Thioredoxin asks a binder to grip a shallow, largely nonpolar surface while satisfying the backbone groups exposed within it, which lose their water when covered. The target here is the protein from Pseudomonadota, and the site surrounds its redox-active cysteines.

Target sequence: MSSNLIVHATDATFEQDVLKSDVPVLLDFWAPWCGPCKMIAPILDEVAAEFEGRLKVVKVNIDENEQTPSQFGVRGIPTLMVFKDGQNVATKVGALAKGQLVAFVNASI

Starting minibinder, 73 residues: SNAEHFYYLMRFENIAYDELKDRLSEDELVEAFQEFLERFERYLRSMSPREAYERLRREFREYLRRRGLRFRR

A model of the two together, with the target as the first chain:
């Protein structure tokens, strides 16, 4: 079961879930058929728990949501983005090991 | 275009994932996919997404050979 800390945003909820978030957001664009996305899914659950209260982890399924991937120029998945105060301040394409993901988040928040 | 970039990158990664899952450790798998992505991005500086994909496919065959692995089909 995925962590209850992960917010699953849609094109309709993206503004509230990501852009208007009171804390920084780690955003994952993913799809169910994406192998590398499966590699990082448990790592995202761990990061959500580790950073609870300091970071909101949000996932957007690109099979179900076409507008936000296009808006942010997603060229491959997984694509990870950090948002602070409604602005994309960091982007990383591709899978990461847990230590790399923690470093990416810490450097960006 | 972003559509061609996405199509050929994901097409390659799905083939590679199907071949490598359960054959490599999680750390080795992440490292392999980071290398493949880096190469794809580098090749795009001088060739189309389709050409970069075809080059990665040839390199992936050599990658498997060096590790003593066969295509599963």
């Amino acid at each position: 079961m995925s962590s209850n800390l992960i917010v699953h945003a849609t094109d309709a909820t993206f503004e509230q879930d990501v852009l208007k978030s009171d804390v920084p957001v780690l955003l994952d664009f993913w799809a169910p058929w994406c192998g590398p996305c499966k590699m990082i899914a448990p790592i995202l659950d761990e990061v959500a728990a580790e950073f609870e209260g300091r970071l909101k982890v949000v996932k957007v399924n690109i099979d179900e949501n076409e507008q936000t991937p296009s808006q942010f120029g997603v060229r491959g998945i997984p694509t990870l983005m950090v948002f602070k105060d409604g602005q994309n301040v960091a982007t990383k394409v591709g899978a990461l090991a847990k230590g790399q993901l923690v470093a990416f988040v810490n450097a960006s928040i | 275009s972003n559509a061609e970039h996405f199509y050929y990158l994901m097409r390659f990664e799905n083939i590679a994932y199907d071949e490598l899952k359960d054959r490599l450790s999680e750390d080795e798998l992440v490292e392999a996919f980071q290398e493949f992505l880096e190469r794809f991005e580098r090749y795009l500086r001088s060739m189309s997404p389709r050409e970069a994909y075809e080059r990665l496919r040839r390199e992936f065959r050599e990658y498997l050979r060096r590790r003593g692995l066969r295509f599963r089909r």

All structures and binding outcomes here are computed predictions, not measurements.

Two binder helices form the starting interface. Helix 1 runs past the target's Arg75, Ile77 and Trp33 toward Pro36, while helix 2 covers its Met39 and the stretch from Val93 to Gln100. Each mutant is compared with the parent, meaning the best design so far.

## Mutant 1: F6D

F6D makes a far poorer predicted binder and is dropped. In the parent, Phe6 of helix 1 nestles among the target's Trp33, Ile62, Arg75, Gly76 and Ile77. With aspartate the model cannot place the binder reliably, probably because a short, charged side chain fills little of this hydrophobic patch and is costly to bury.

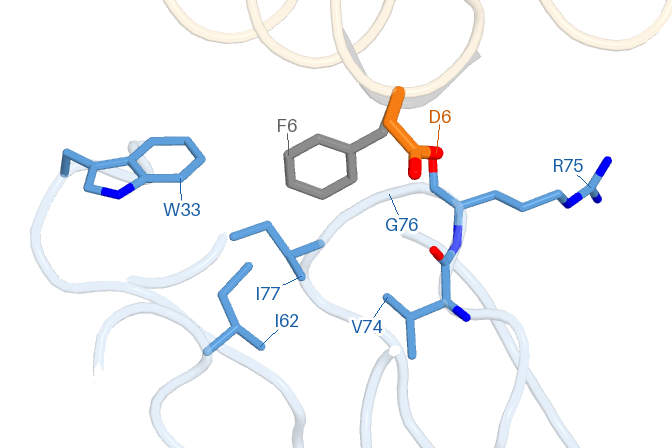
F6D laid onto the parent's pose, with the old side chain gray, the new one orange and target residues, including Trp33, Ile62 and Ile77, blue. The close-ups each come from a single predicted structure, whose polar contacts are dashed; a bond that most other predictions lack is treated as absent in the text.

## Mutant 2: E13D, L37R, L44T

Together, E13D, L37R and L44T leave predicted binding about level, so the parent stays. Asp13 keeps the glutamate's contact with target Pro36, and Arg37 trades leucine's packing against target Val93 for a hydrogen bond to the backbone of target Ile77. Position 44 makes no lasting contact either way. Gains and losses may simply cancel.

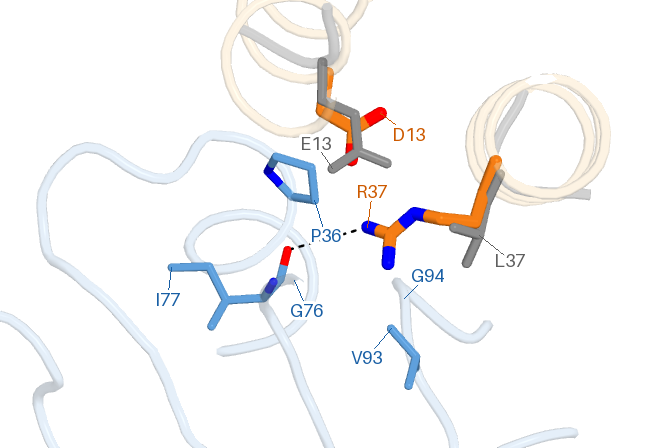
L37R and E13D near target Pro36, Ile77 and Val93.

## Mutant 3: Q34Y

With Q34Y, the design falls far behind in the prediction. The parent's Gln34, on helix 2, hydrogen-bonds to the target's Ala95 backbone and to Gln100. Tyrosine yields no dependable complex, presumably because its bulky ring cannot reproduce the amide's geometry.

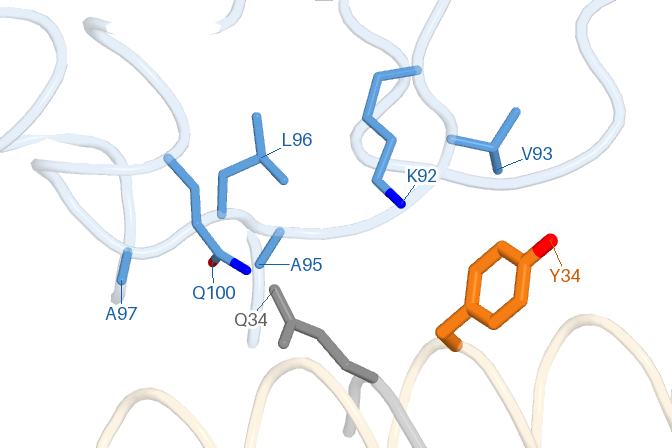
Q34Y beside target Ala95, Leu96 and Gln100.

## Mutant 4: F12I

F12I is predicted to improve binding, and this mutant becomes the parent. Neither residue at this helix 1 position touches the target steadily. Nearby, binder Met10 gains contact with target Cys34, while binder Tyr17 leaves target Met39. The effect may be indirect; the contacts do not settle it.

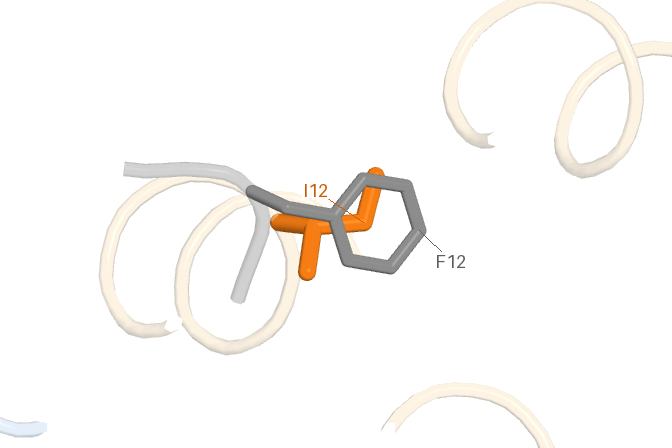
F12I, with no target residue close enough to draw.

## Mutant 5: N2D

N2D comes out ahead in the prediction and is carried forward. In this parent, Asn2 hydrogen-bonds to target Arg75; Asp2 rests against that arginine and forms a salt bridge. Adding a complementary charge with almost no change in shape likely secures the start of helix 1.

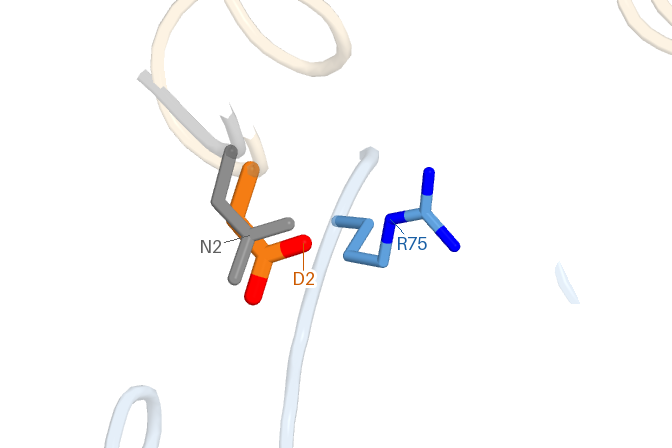
N2D next to target Arg75.

## Mutant 6: D2N, I12F, E26P

The combination of D2N, I12F and E26P is much less likely to bind, by the model. It undoes both accepted edits, and the salt bridge to target Arg75 disappears. On helix 2, Pro26 also lacks the contact that Glu26 makes with target Met39. The reversions plausibly contribute, but proline's share cannot be separated.

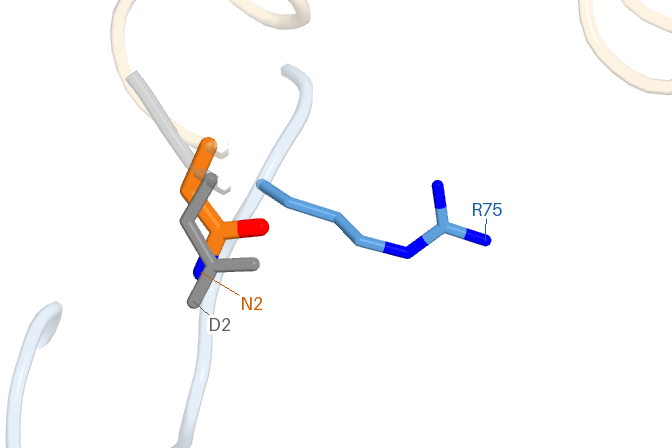
D2N next to target Arg75.

## Mutant 7: D2N, V30F, Y53F

D2N, V30F and Y53F together are predicted to impair binding severely. The parent's Val30 touches target Met39, Leu96 and Ala97, and Phe30 adds Ile40 and Ala95. However, Asn2 gives up the salt bridge, and binder Phe6 slips off target Gly76 and Ile77. Position 53, on helix 3, stays out of the interface. The ring at 30 may shift the binder, though no edit can be blamed alone.

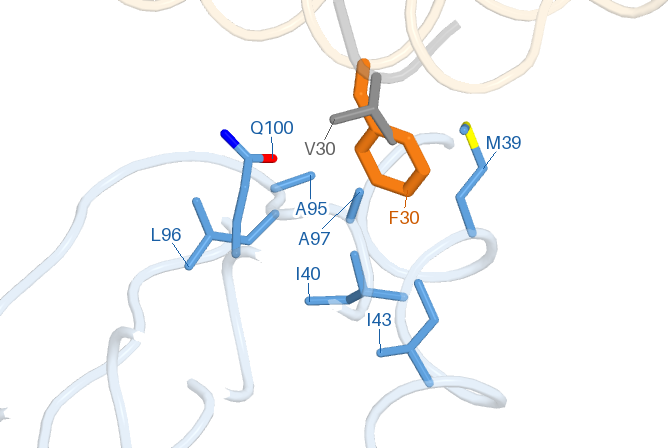
V30F among target Met39, Ile40, Ala95, Leu96 and Ala97.

## Mutant 8: Q34N

Q34N gives a much poorer predicted binder. Asn34 keeps the hydrogen bond to the target's Ala95 backbone and touches Gly94, but loses the bond to Gln100. Binder Phe6 again loses target Gly76 and Ile77. An amide shorter by one methylene seems to reseat the binder at the expense of helix 1.

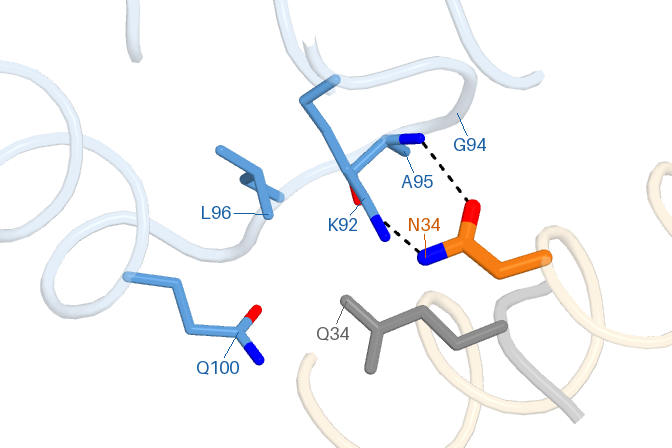
Q34N beside target Gly94, Ala95 and Gln100.

## Mutant 9: E26V

The prediction puts E26V far behind the parent. Glu26 lies against target Met39, whereas Val26 finds no steady partner. Valine may be too short to reach in this setting, although that loss hardly explains so large a drop.

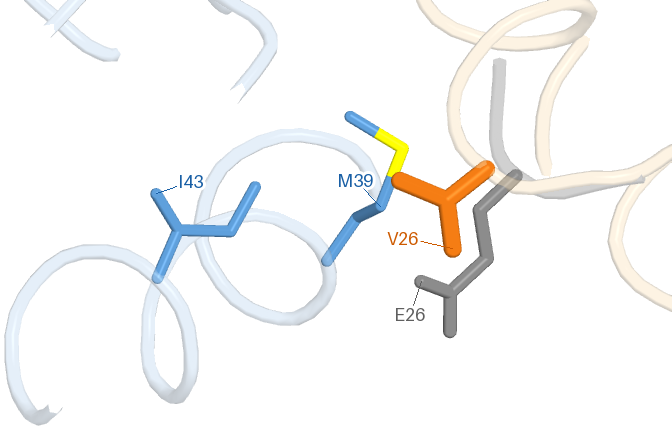
E26V near target Met39 and Ile43.

## Mutant 10: S46R

S46R is less likely to bind, by the model, and is not kept. Neither serine nor arginine engages the target from this far end of helix 2. Binder Glu26 loses its contact with target Met39, but how that relates to the edit is unclear.

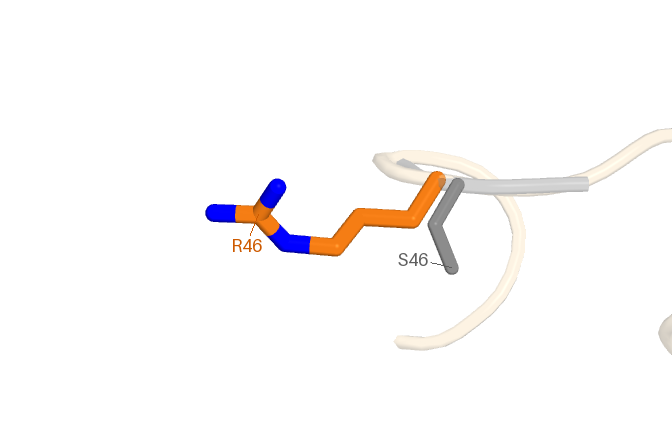
S46R, with no target residue within drawing range.

## Mutant 11: H5Q

H5Q is predicted to weaken binding sharply. His5, on helix 1, lies against target Arg75 and hydrogen-bonds to its backbone, while Gln5 only grazes it. Binder Asp2 also loses its packing on that arginine, and Met10 leaves target Gly76. The imidazole apparently offers a flat face and a well-placed hydrogen bond that a flexible amide cannot match.

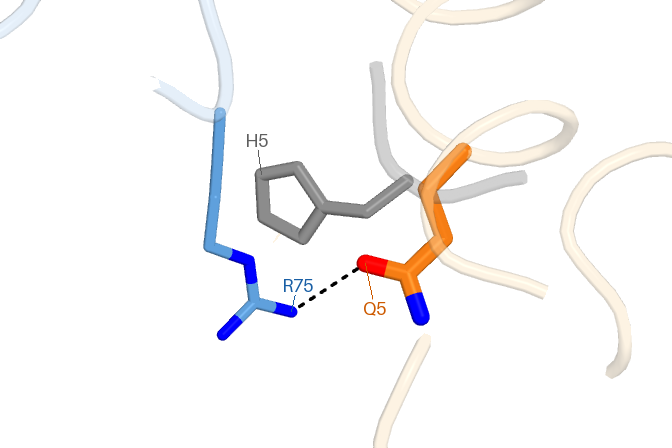
H5Q beside target Arg75.

## Mutant 12: H5E

H5E comes out far behind in the prediction, so His5 stays. Glu5 keeps neither of histidine's interactions with target Arg75, and the same neighbouring contacts go as with glutamine. An opposite charge near the arginine seems no substitute for shape and backbone hydrogen bonding.

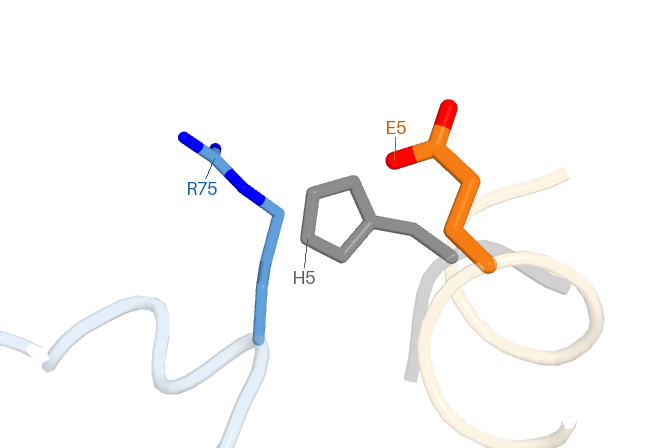
H5E beside target Arg75.

## Mutant 13: E26V, L29V, V30I

E26V, L29V and V30I together make a better predicted binder, which becomes the parent. All three positions still touch target Met39, and binder Tyr17 returns to it. Ile30 retains target Leu96 and Ala97 and adds Ala95, while binder Asp2 keeps its salt bridge but loses packing on target Arg75.

Val26 now reaches the methionine that it misses as a lone edit. Its neighbours probably let helix 2 settle differently on this nonpolar patch, so the credit belongs to the set.

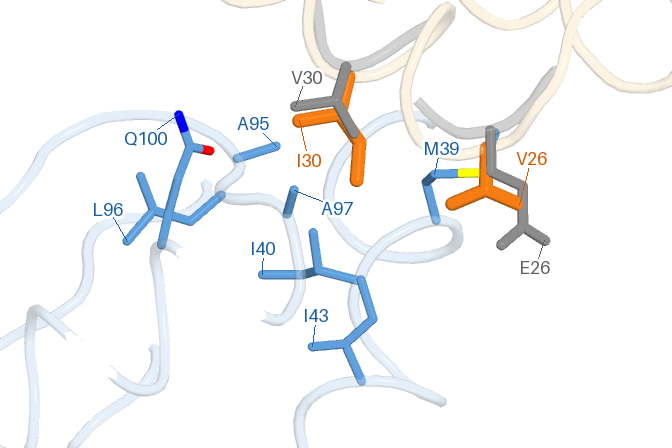
V30I and E26V near target Met39, Ala95, Leu96 and Ala97.

## Mutant 14: I30W

I30W leaves the design far less likely to bind, by the model. Ile30 fits between target Met39 and the Ala95 to Ala97 loop, and with tryptophan no credible docking emerges. The indole is probably too large for that space.

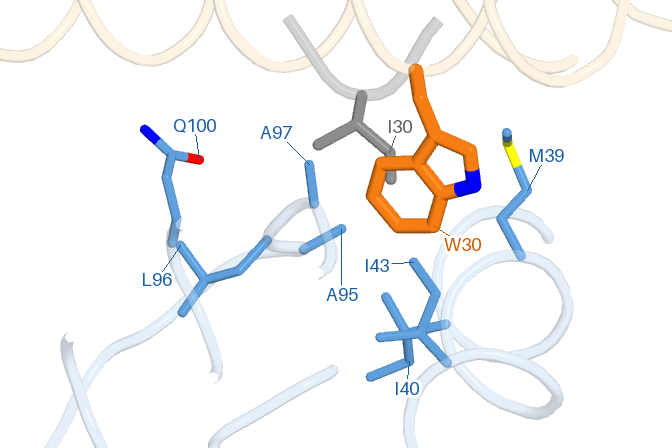
I30W among target Met39, Ile40, Leu96 and Ala97.

## Mutant 15: K21W, I30N, Q34H

Combining K21W, I30N and Q34H greatly impairs predicted binding. In the parent, loop residue Lys21 merely brushes target Met39, Ile30 supplies nonpolar packing, and Gln34 bonds to target Ala95 and Gln100. The mutant's placement is too uncertain to read contacts from. Disturbing both helix 2 anchors is a plausible cause, but the edits are not isolated.

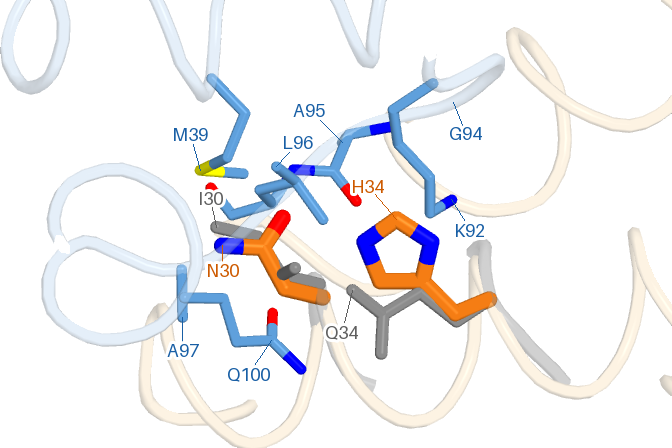
I30N and Q34H laid onto the parent's pose, near target Met39, Ala95 and Gln100.

## Mutant 16: F33I

F33I is a poorer predicted binder and is set aside. Phe33, on helix 2, covers target Pro36 and Met39, which Ile33 scarcely reaches. Binder Asn14 also loses its hydrogen bond to the target's Trp33 backbone. New contacts along helix 1 do not compensate, suggesting that the ring's reach matters as well as its hydrophobicity.

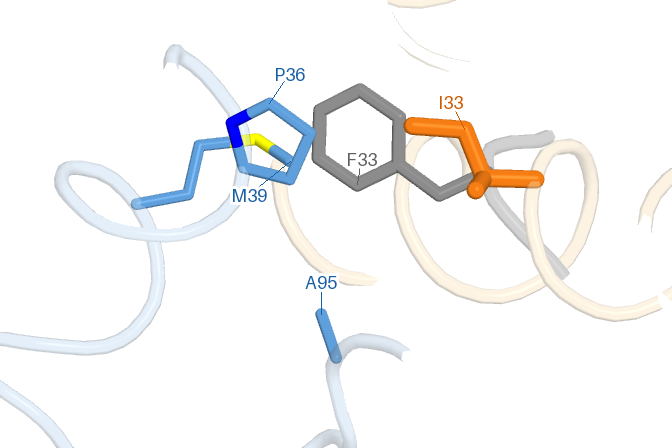
F33I beside target Pro36, Met39 and Ala95.

## What this target wants

The best design overall is mutant 13, which carries N2D, F12I, E26V, L29V and V30I. It is a far better predicted binder than the start, with a confidently modelled interface.

Final sequence: SDAEHFYYLMRIENIAYDELKDRLSVDEVIEAFQEFLERFERYLRSMSPREAYERLRREFREYLRRRGLRFRR

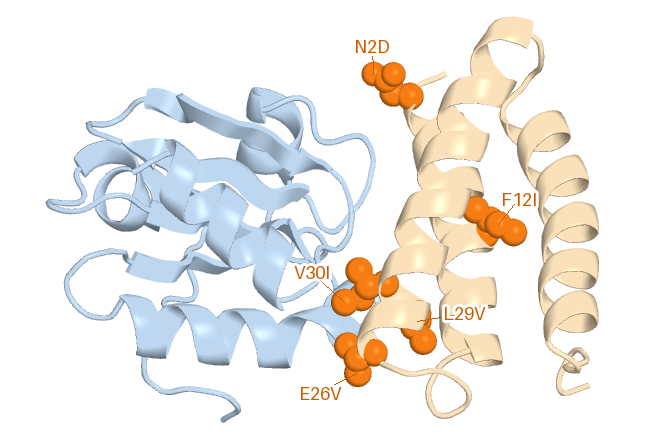
The final complex, with the target pale blue, the binder pale orange and side chains that differ from the start as orange spheres.

On helix 1, the predictions favor an aspartate at 2 for the charge of target Arg75, a histidine at 5 for its backbone, and a phenylalanine at 6 for the patch around target Trp33 and Ile77. Isoleucine at 12 is favored without steady contact. Binder Met10, Glu13, Asn14 and Tyr17 line the active-site segment, though none is tested alone.

On helix 2, they favor compact aliphatic side chains at 26, 29 and 30, taken together, around target Met39. They also prefer an aromatic ring at 33 over target Pro36, and a glutamine at 34, long enough to bridge the target's Ala95 backbone and Gln100.

The model argues against burying a charge at 6, putting large rings at 30, shortening the side chain at 33, and replacing His5 or Gln34, even with other residues that can hydrogen-bond.